# Nanobody side chains against a Pseudomonas cupin domain

The target is a cupin domain-containing protein from Pseudomonas.

Target sequence: MSIGQVESLDIVHVADHGIPNEEHIAIFVEQNCNLADFLLIIGLTGLEGQTTPVKDHMLWFGYEHVNEGDWIIVYTAAGSTRIQPAPDELKAPPGARVISIHWGKDHTIFQNRSLAPMIVEIGAIGLSAPPEPKFQGVSQKEKQPRLF

Starting nanobody, numbered sequentially along the chain: QVQLQESGGGTVQPGGSLKLSCSAAPEISFRIASMGWFRQAPGQEREFVAGIRMIKGRTYYADSVKGRFTISRDNAMNAVYLQMNSVKAEDTAVYYCAAVSPYVVVKYPEGYDYWGQGTQVTVSS

Folding the sequences together gives this model.
């Protein structure tokens, strides 16, 4: 199975890169979808054009149904989610919205021109239970060695 | 002057084929993000036929033409083509090319900034 292209959301550009509180990622909604099915991450582009995810930079959008013609504006800084009607200048169909979301970072990211946002569509999730409390009644002598 | 130039219209028999072309004038020097074809028959509303995102190449079709029409692009020429196969009498209309710089909903005609003059396609036996 090959990894397909994300079709429902399109990253159009990064704007105001490196400008505090203004830096944002503009995402256009191409098809109706729920944002809960997606993650936004940051990739580092190497000299050969390869892109590798950067650790500790992940945003889950939360639950929000979005429609074709909506815009999602992701500010890298902290702030509150806002949903507003699309302004007339966007020439959107009736009912289209601009959804502003805040990643909550304490500094700007994209002044580094090797970094780019990436959208990942979730195909499957594996879960495990949280670990048991560490309080145990057994001795260290009986503890099994961990393989990892 | 003329910002989009259509060509290729004419008369074709049912089941036949026709290729429409549309090129953007050099004066539109900024990058066009989307181009599309719309059509209008007498007494009807203008309807979406096909569209394409110029950079990424993603295509869009009205249900009535899926499998029969193919849109393609030539980014070097800022041009798009509409290959019309297996044409039907209901395809008779004036076909308009449209283009826009920013992202809009491809099927939404009110989002487009540039329009051609139109080219007549007539399907007759």
């Amino acid at each position: 199975m090959s990894i397909g292209q994300v079709e429902s959301l399109d990253i159009v550009h990064v704007a105001d890169h490196g400008i505090p509180n203004e830096e944002h990622i503009a995402i256009f909604v191409e098809q109706n979808c729920n944002l809960a099915d997606f993650l936004l991450i940051i990739g580092l582009t190497g000299l050969e054009g390869q892109t590798t995810p950067v650790k500790d930079h992940m945003l889950w959008f939360g639950y929000e149904h979005v429609n074709e013609g909506d815009w999602i504006i992701v500010y890298t800084a902290a702030g509150s989610t806002r949903i507003q009607p699309a302004p007339d200048e966007l020439k959107a169909p009736p009912g289209a919205r601009v959804i502003s979301i805040h990643w909550g970072k304490d500094h700007t990211i994209f002044q580094n021109r090797s970094l780019a946002p990436m959208i990942v569509e979730i195909g499957a999730i594996g879960l495990s239970a949280p670990p048991e409390p560490k309080f145990q009644g057994v001795s260290q002598k009986e503890k099994q060695p961990r393989l990892f | 002057q003329v910002q989009l130039q259509e060509s290729g219209g004419g008369t074709v028999q049912p089941g036949g084929s026709l290729k429409l072309s549309c090129s953007a004038a050099p004066e539109i020097s900024f990058r066009i993000a989307s181009m599309g074809w719309f059509r209008q028959a007498p007494g009807q509303e203008r309807e979406f036929v096909a569209g394409i995102r110029m950079i990424k190449g993603r295509t869009y079709y009205a249900d009535s033409v899926k499998g029969r029409f193919t849109i393609s692009r030539d980014n070097a020429m800022n041009a798009v083509y509409l290959q019309m196969n297996s044409v039907k009498a209901e395809d008779t209309a004036v076909y308009y090319c449209a283009a826009v710089s920013p992202y809009v909903v491809v099927k939404y005609p009110e989002g487009y900034d540039y329009w051609g003059q139109g080219t007549q396609v007539t399907v007759s036996s």

The structures and effects on binding described here are all computed predictions, not measurements.

## The CDR3 aromatics and Arg53

The first variant, Tyr103→Leu/Tyr108→Trp, ranks far below the starting nanobody, which remains the reference. In CDR3, Tyr103 hydrogen-bonds to target Asp10 and rests against target Val12, Phe28 and Trp71, while Tyr108 covers the target loop Ala92–Pro93–Pro94. Leucine has neither ring nor hydroxyl, and tryptophan needs more room. Either could explain why the variant has no reliable binding orientation.

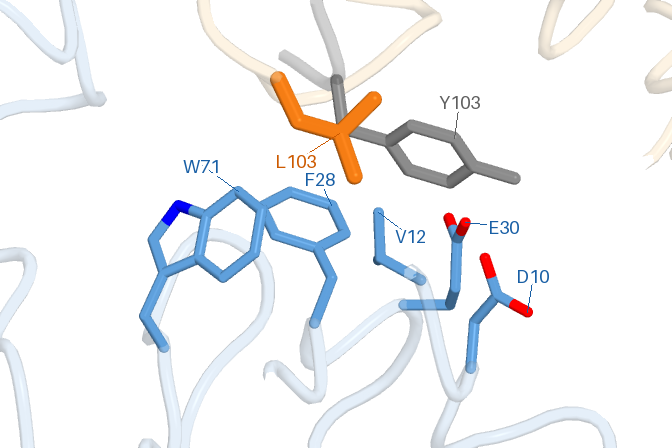
Tyr103→Leu near target Asp10, Val12, Phe28 and Trp71, with the old side chain gray, the new one orange and the target's residues blue. Here and below, any dashes link polar atoms that lie close in one sampled model; only those that persist from model to model count as bonds in the text.

With Arg53→Tyr/Tyr108→Met/Tyr112→Arg, predicted binding is greatly reduced. Arg53 in CDR2 forms a salt bridge with target Glu30, which neutral tyrosine cannot do. Methionine removes the flat ring beside the target prolines, whereas Tyr112 in CDR3 has no consistent contact to lose. The resulting complex is too uncertain to reveal new contacts.

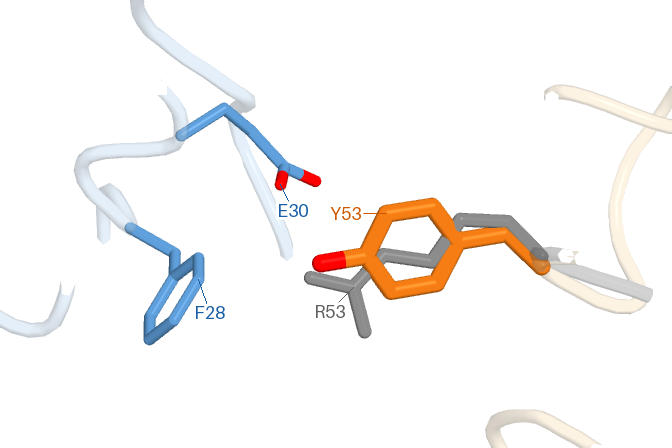
Arg53→Tyr overlaid on the reference pose, near target Phe28 and Glu30.

Val104→Tyr/Tyr112→Trp also scores far below the reference. Val104 in CDR3 only grazes target Phe28 and Leu90, and Tyr112 makes no lasting contact, yet enlarging both leaves the nanobody without a dependable placement. Crowding or a change in loop shape is possible, since light contact need not mean spare room.

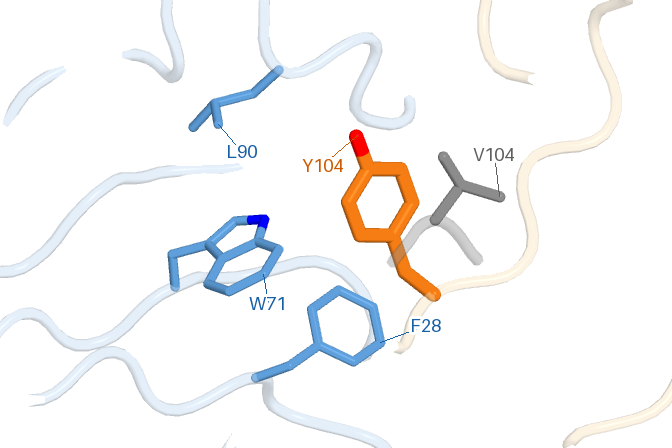
Val104→Tyr beside target Phe28, Trp71 and Leu90.

Arg53→Phe/Tyr108→Gly is expected to reduce affinity sharply. Phenylalanine cannot pair with the charge of target Glu30, and glycine has no side chain to lay over target Ala92, Pro93 and Pro94. No convincing complex emerges, and the contributions of the two replacements cannot be separated.

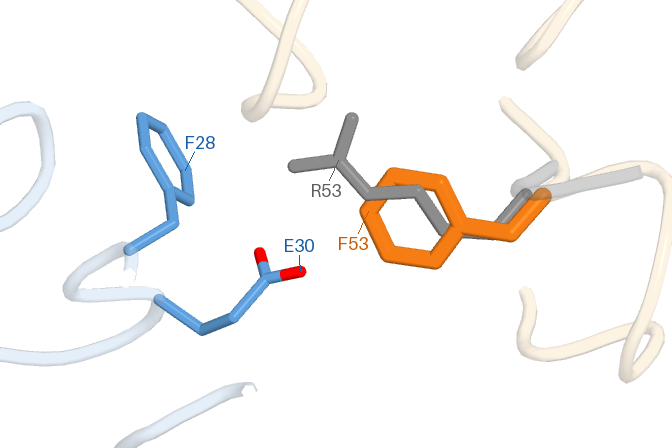
Arg53→Phe superimposed on the reference pose, with target Phe28 and Glu30.

## Around target Asp10, Glu30 and Lys91

For Tyr60→Val/Tyr103→Phe, the ranking is much lower. Tyr60 in CDR2 hydrogen-bonds to target Glu30, as Tyr103 does to target Asp10, and neither new side chain can donate such a bond. Phenylalanine preserves the ring at 103, but the orientation still becomes uncertain, suggesting that at least one of these tyrosines supplies more than a nonpolar surface.

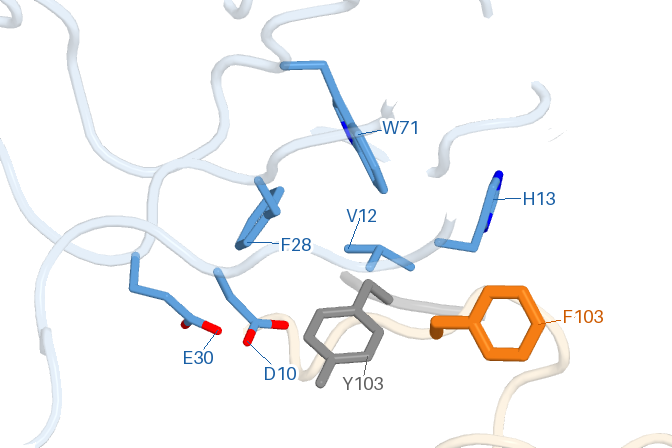
Tyr103→Phe among target Asp10, Val12, Phe28, Glu30 and Trp71.

Ser101→Val/Gly111→Ala improves predicted binding and becomes the reference. Both positions lie in CDR3. Residue 101 has no regular target contact before or after, and residue 111 brushes target Lys91 in both forms. Elsewhere in the loop, Pro102 gains contact with target Lys91 while Tyr108 loses contact with target Ala92. Valine and alanine restrict the backbone more than the residues they replace, so the gain may come from how the loop sits.

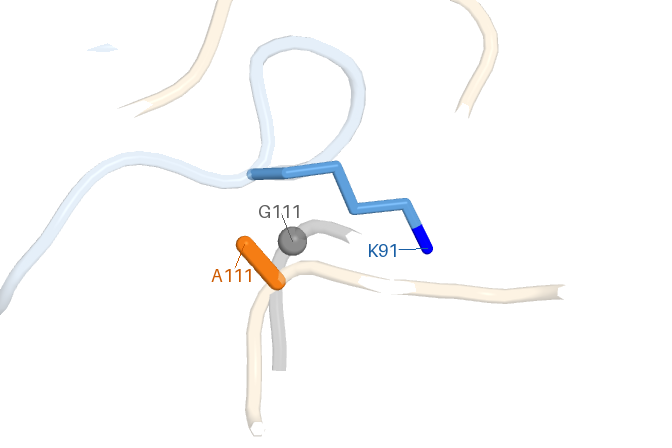
Gly111→Ala next to target Lys91.

Against this reference, Arg58→Lys/Tyr103→Leu ranks far lower. Arg58 in CDR2 forms a salt bridge with target Glu7, hydrogen-bonds to its backbone and leans on target Glu30. Lysine keeps the charge but lacks arginine's broad hydrogen-bonding head, while leucine again gives up the bond to target Asp10. The variant cannot be placed with confidence.

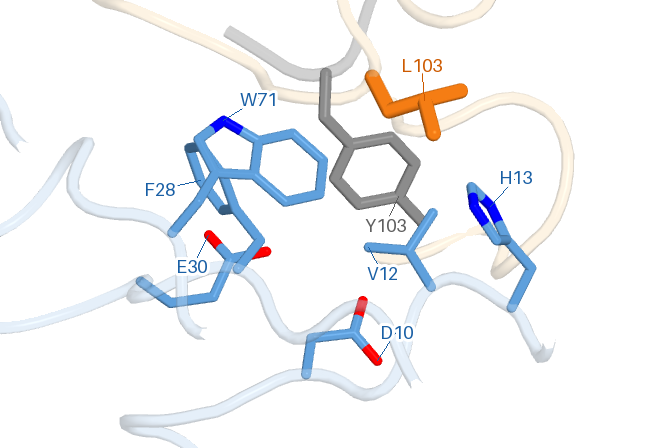
Tyr103→Leu overlaid on the reference pose, near target Asp10, Val12, Phe28 and Trp71.

Lys56→Ser/Tyr60→Met brings a large reduction in predicted binding. Lys56 in CDR2 pairs with target Asp10 and hydrogen-bonds to the backbone of target Ile11, whereas the short serine holds no contact. Met60 merely skims target Glu30, without tyrosine's hydrogen bond. Arg58 loses contact with target Glu30 but gains it with target Asp10, along with hydrogen bonds to the backbone of target Val6 and Leu9. These apparently fail to compensate for the lost polar contacts.

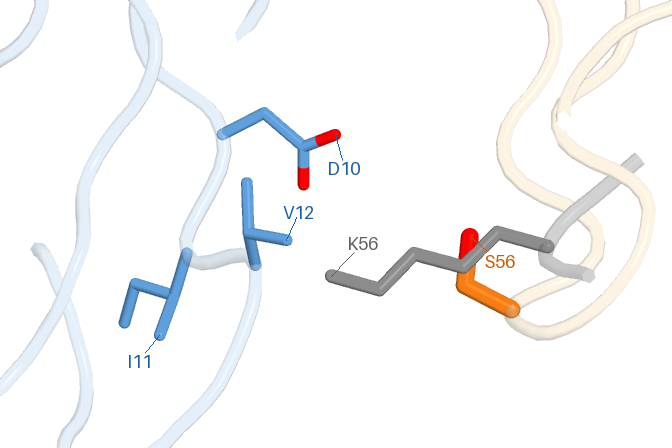
Lys56→Ser beside target Asp10, Ile11 and Val12.

## CDR2 and the target's Lys91–Pro94 loop

Arg53→Gln/Val105→Met scores well below the reference, by a large margin. Glutamine can hydrogen-bond but cannot reproduce the salt bridge to target Glu30. Val105 in CDR3 nestles against target Glu68 and Pro93, where the longer methionine may fit poorly. With the orientation unresolved, neither explanation can be checked.

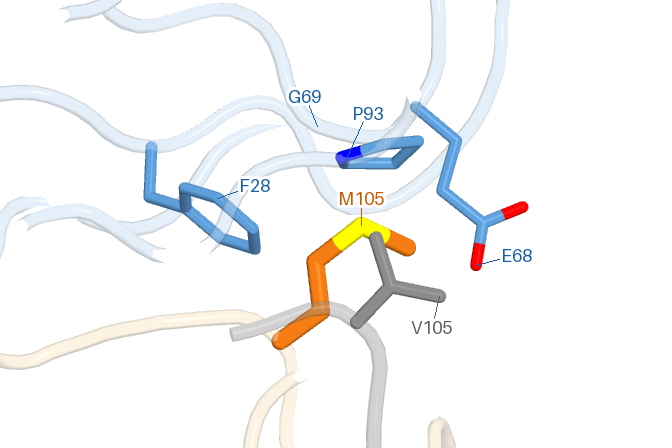
Val105→Met near target Phe28, Glu68, Gly69 and Pro93.

Tyr60→Asn/Tyr108→Asn is expected to reduce affinity greatly. In the reference, Tyr60 both touches and hydrogen-bonds to target Glu30, and Tyr108 lies against target Pro93. Asparagine is polar but much shorter, so it probably lacks the reach for the first role and the surface for the second. The modelled complex is unreliable.

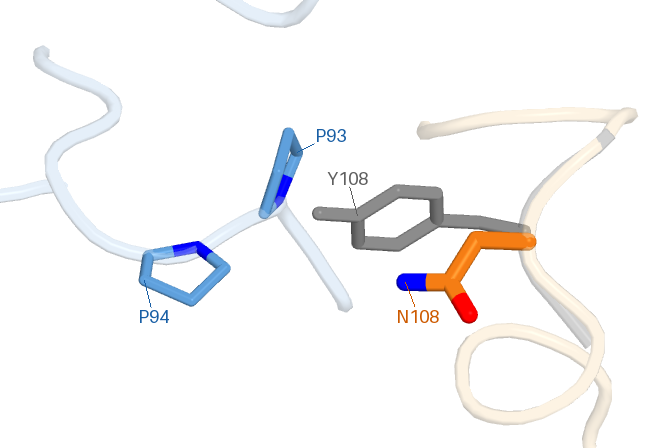
Tyr108→Asn superimposed on the reference pose, beside target Pro93 and Pro94.

Val100→Ala/Pro109→Ile ranks higher and is carried forward as the reference. Ala100 gives up valine's faint contact with target Lys91, and residue 109 has no sustained target contact in either form. Its CDR3 neighbor Tyr108, however, regains contact with target Ala92. Removing proline's backbone constraint might let that ring settle differently, although the smaller side chain at 100 could equally contribute.

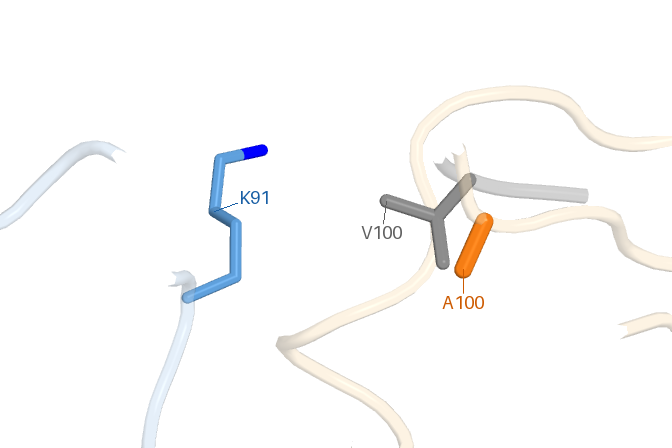
Val100→Ala near target Lys91.

With Arg53→Asn/Tyr103→Trp/Val104→Tyr, predicted binding falls steeply. Asparagine removes the charge facing target Glu30. Two adjacent CDR3 side chains also grow: 103, which rests on target Val12, Phe28 and Trp71, and 104, which lightly meets target Phe28, Leu90 and Lys91. Lost charge pairing and excess bulk are both plausible reasons why no clear binding mode remains.

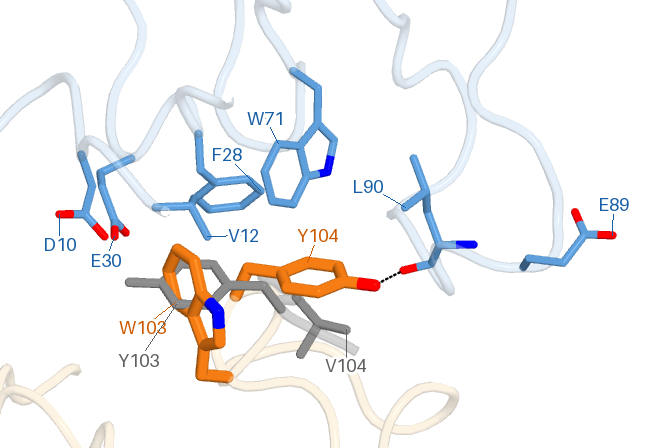
Tyr103→Trp/Val104→Tyr with target Asp10, Val12, Phe28, Trp71 and Leu90.

Arg53→Phe/Arg58→Ser/Ala111→Gly ranks far lower. It removes the arginines that form salt bridges with target Glu30 and Glu7, as well as the methyl group of Ala111, which by now sits against target Lys91. The placement is uncertain. Because earlier references hold their orientation with Gly111, the arginines are the likelier cause.

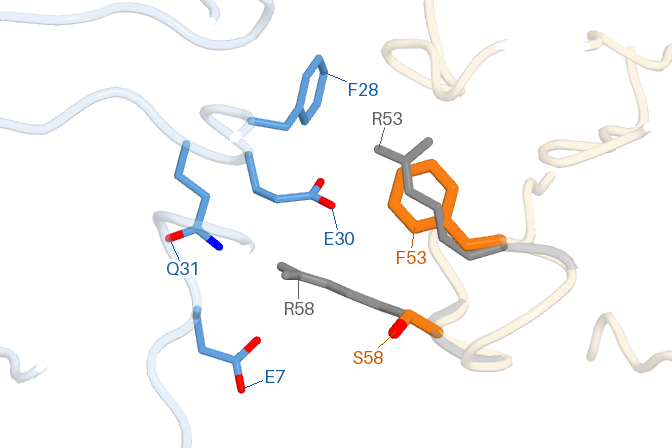
Arg53→Phe/Arg58→Ser overlaid on the reference pose, near target Glu7, Phe28, Glu30 and Gln31.

Arg53→Lys/Lys56→Ser/Lys107→Pro likewise scores far below the reference. Lys53 retains a positive charge, but serine forfeits the links to target Asp10 and Ile11. Proline eliminates the salt bridge between Lys107 and target Glu68 and constrains the CDR3 backbone. No trustworthy orientation results, and these accompanying changes leave open whether lysine alone could serve at 53.

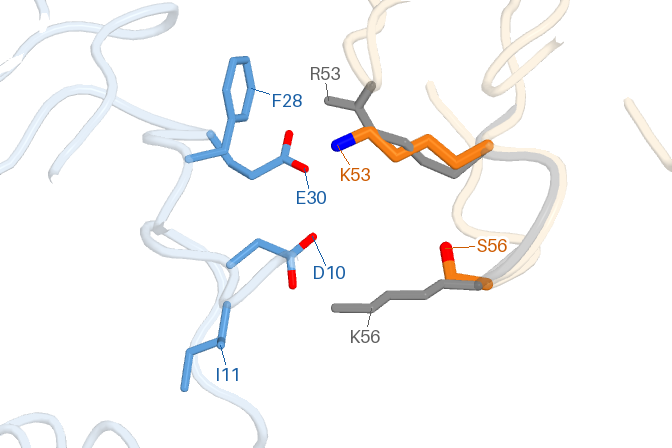
Lys56→Ser/Arg53→Lys superimposed on the reference pose, with target Asp10, Ile11, Phe28 and Glu30.

## The surface around target Phe28 and Pro93

Lys56→Arg/Tyr103→Val reduces predicted binding, though less severely. Arg56 maintains the salt bridge to target Asp10 and the hydrogen bond to the backbone of target Ile11, but fits less snugly against Asp10. Val103 still reaches target Val12, Phe28 and Trp71, without the hydrogen bond to target Asp10. The complex can therefore be modelled without that bond, although the looser hold on Asp10 may explain the decline.

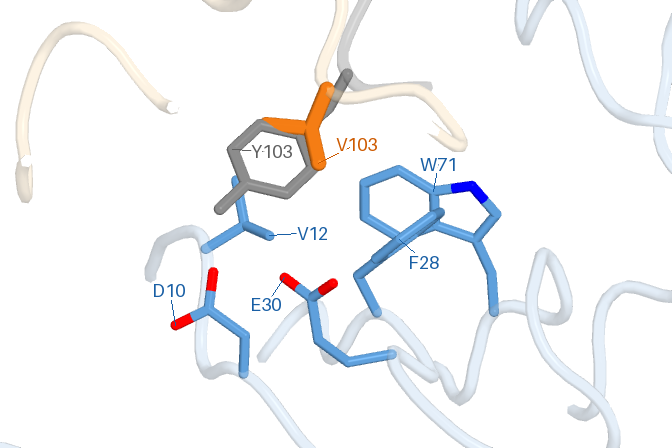
Tyr103→Val among target Asp10, Val12, Phe28 and Trp71.

Ala33→Ser/Pro102→Gly/Val104→Ile is expected to enhance affinity and becomes the reference. Residue 33 in CDR1 has no persistent target contact either way. Gly102 loses proline's contact with target Lys91, and Ile104 grazes target Phe28 and Leu90 as valine does, but no longer Lys91. The contacts do not explain the gain. Extra backbone freedom beside Tyr103 is one possibility.

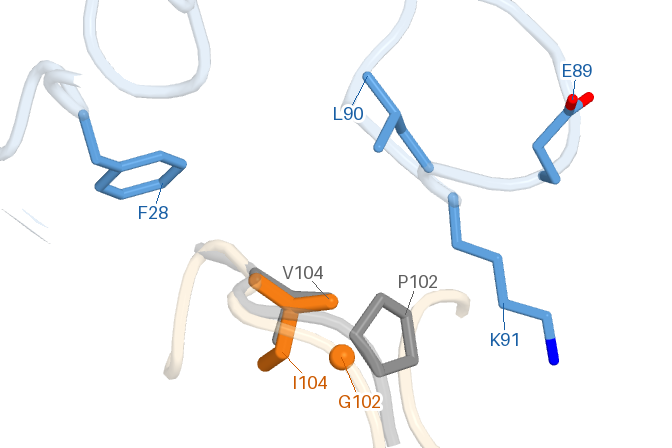
Val104→Ile/Pro102→Gly near target Phe28, Glu89, Leu90 and Lys91.

For Ile104→Phe/Tyr108→Phe, predicted binding is strongly reduced. Phe104 presses against target Leu90 and Lys91, while Phe108 keeps the contacts with target Ala92, Pro93 and Pro94 and adds Lys91. More contact evidently need not mean a better design. A ring at 104 may distort the fit, consistent with both Tyr104 variants, or the hydroxyl at 108 may matter in a way the contacts do not show.

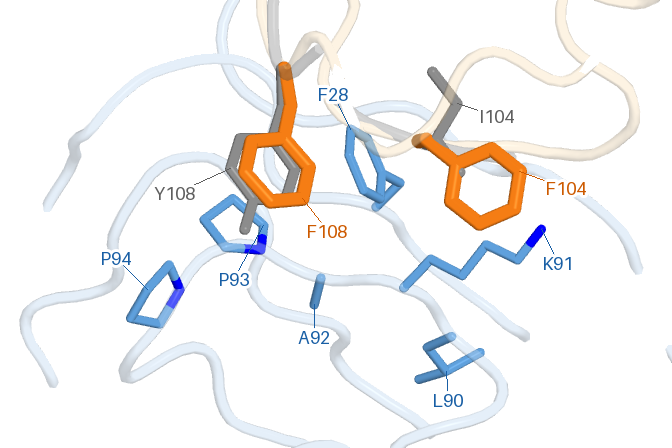
Tyr108→Phe/Ile104→Phe beside target Phe28, Leu90, Lys91, Ala92, Pro93 and Pro94.

Arg53→Phe/Tyr108→Leu ranks far lower than the reference. The salt bridge to target Glu30 is again impossible, and branched leucine probably matches the target prolines less well than a flat ring. The nanobody has no well-defined position on the target.

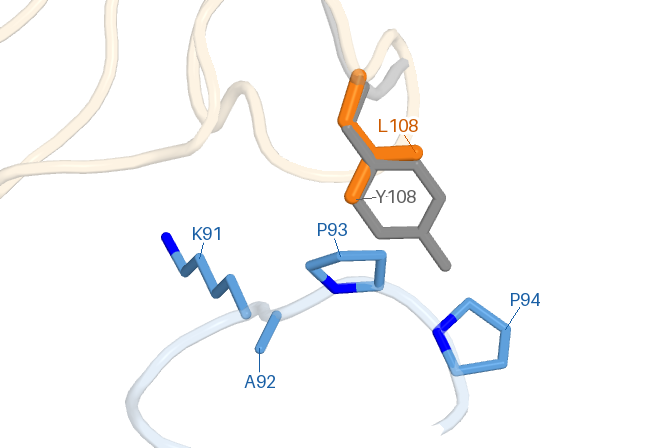
Tyr108→Leu next to target Lys91, Ala92, Pro93 and Pro94.

## The interface as a whole

The best design carries Ala33→Ser/Val100→Ala/Ser101→Val/Pro102→Gly/Val104→Ile/Pro109→Ile/Gly111→Ala. It ranks far above the starting nanobody, and its interface is predicted with confidence.

Final sequence: QVQLQESGGGTVQPGGSLKLSCSAAPEISFRISSMGWFRQAPGQEREFVAGIRMIKGRTYYADSVKGRFTISRDNAMNAVYLQMNSVKAEDTAVYYCAAAVGYIVVKYIEAYDYWGQGTQVTVSS

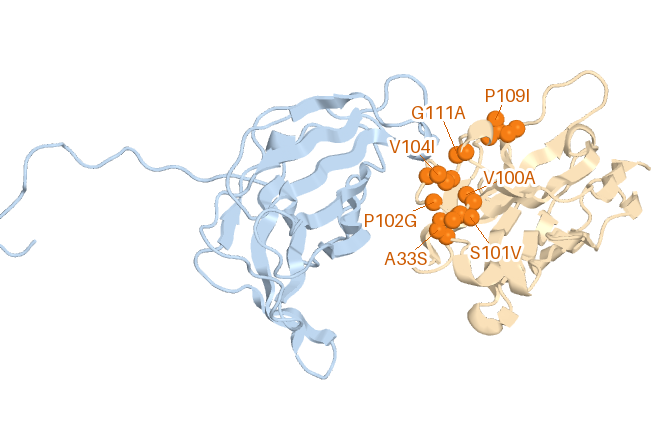
The whole final complex, with the target pale blue, the nanobody pale orange and the side chains that differ from the start as orange spheres.

The predictions favor long, positively charged side chains facing the target's acidic residues: Arg53 for Glu30, Lys56 for Asp10 and the Ile11 backbone, Arg58 for Glu7, and Lys107 for Glu68. The nanobody's Asp113, never replaced, supplies the opposite charge for target Lys91.

They also favor keeping the nanobody's tyrosines at 60, 103 and 108. Tyr60 donates a hydrogen bond to target Glu30, Tyr103 combines a bond to target Asp10 with a ring against Val12, Phe28 and Trp71, and Tyr108 covers target Ala92 through Pro94. Nearby, compact aliphatic residues appear to suit nanobody positions 104 and 105.

Every variant combines replacements, so the importance of any single position is an inference. Still, the predictions argue against neutralizing the CDR2 charges, exchanging these tyrosines or putting an aromatic ring at 104. They favor leaving the main contacts in place and adjusting the residues around them, chiefly in CDR3, where side chains with little direct target contact may shape how the loop meets the target.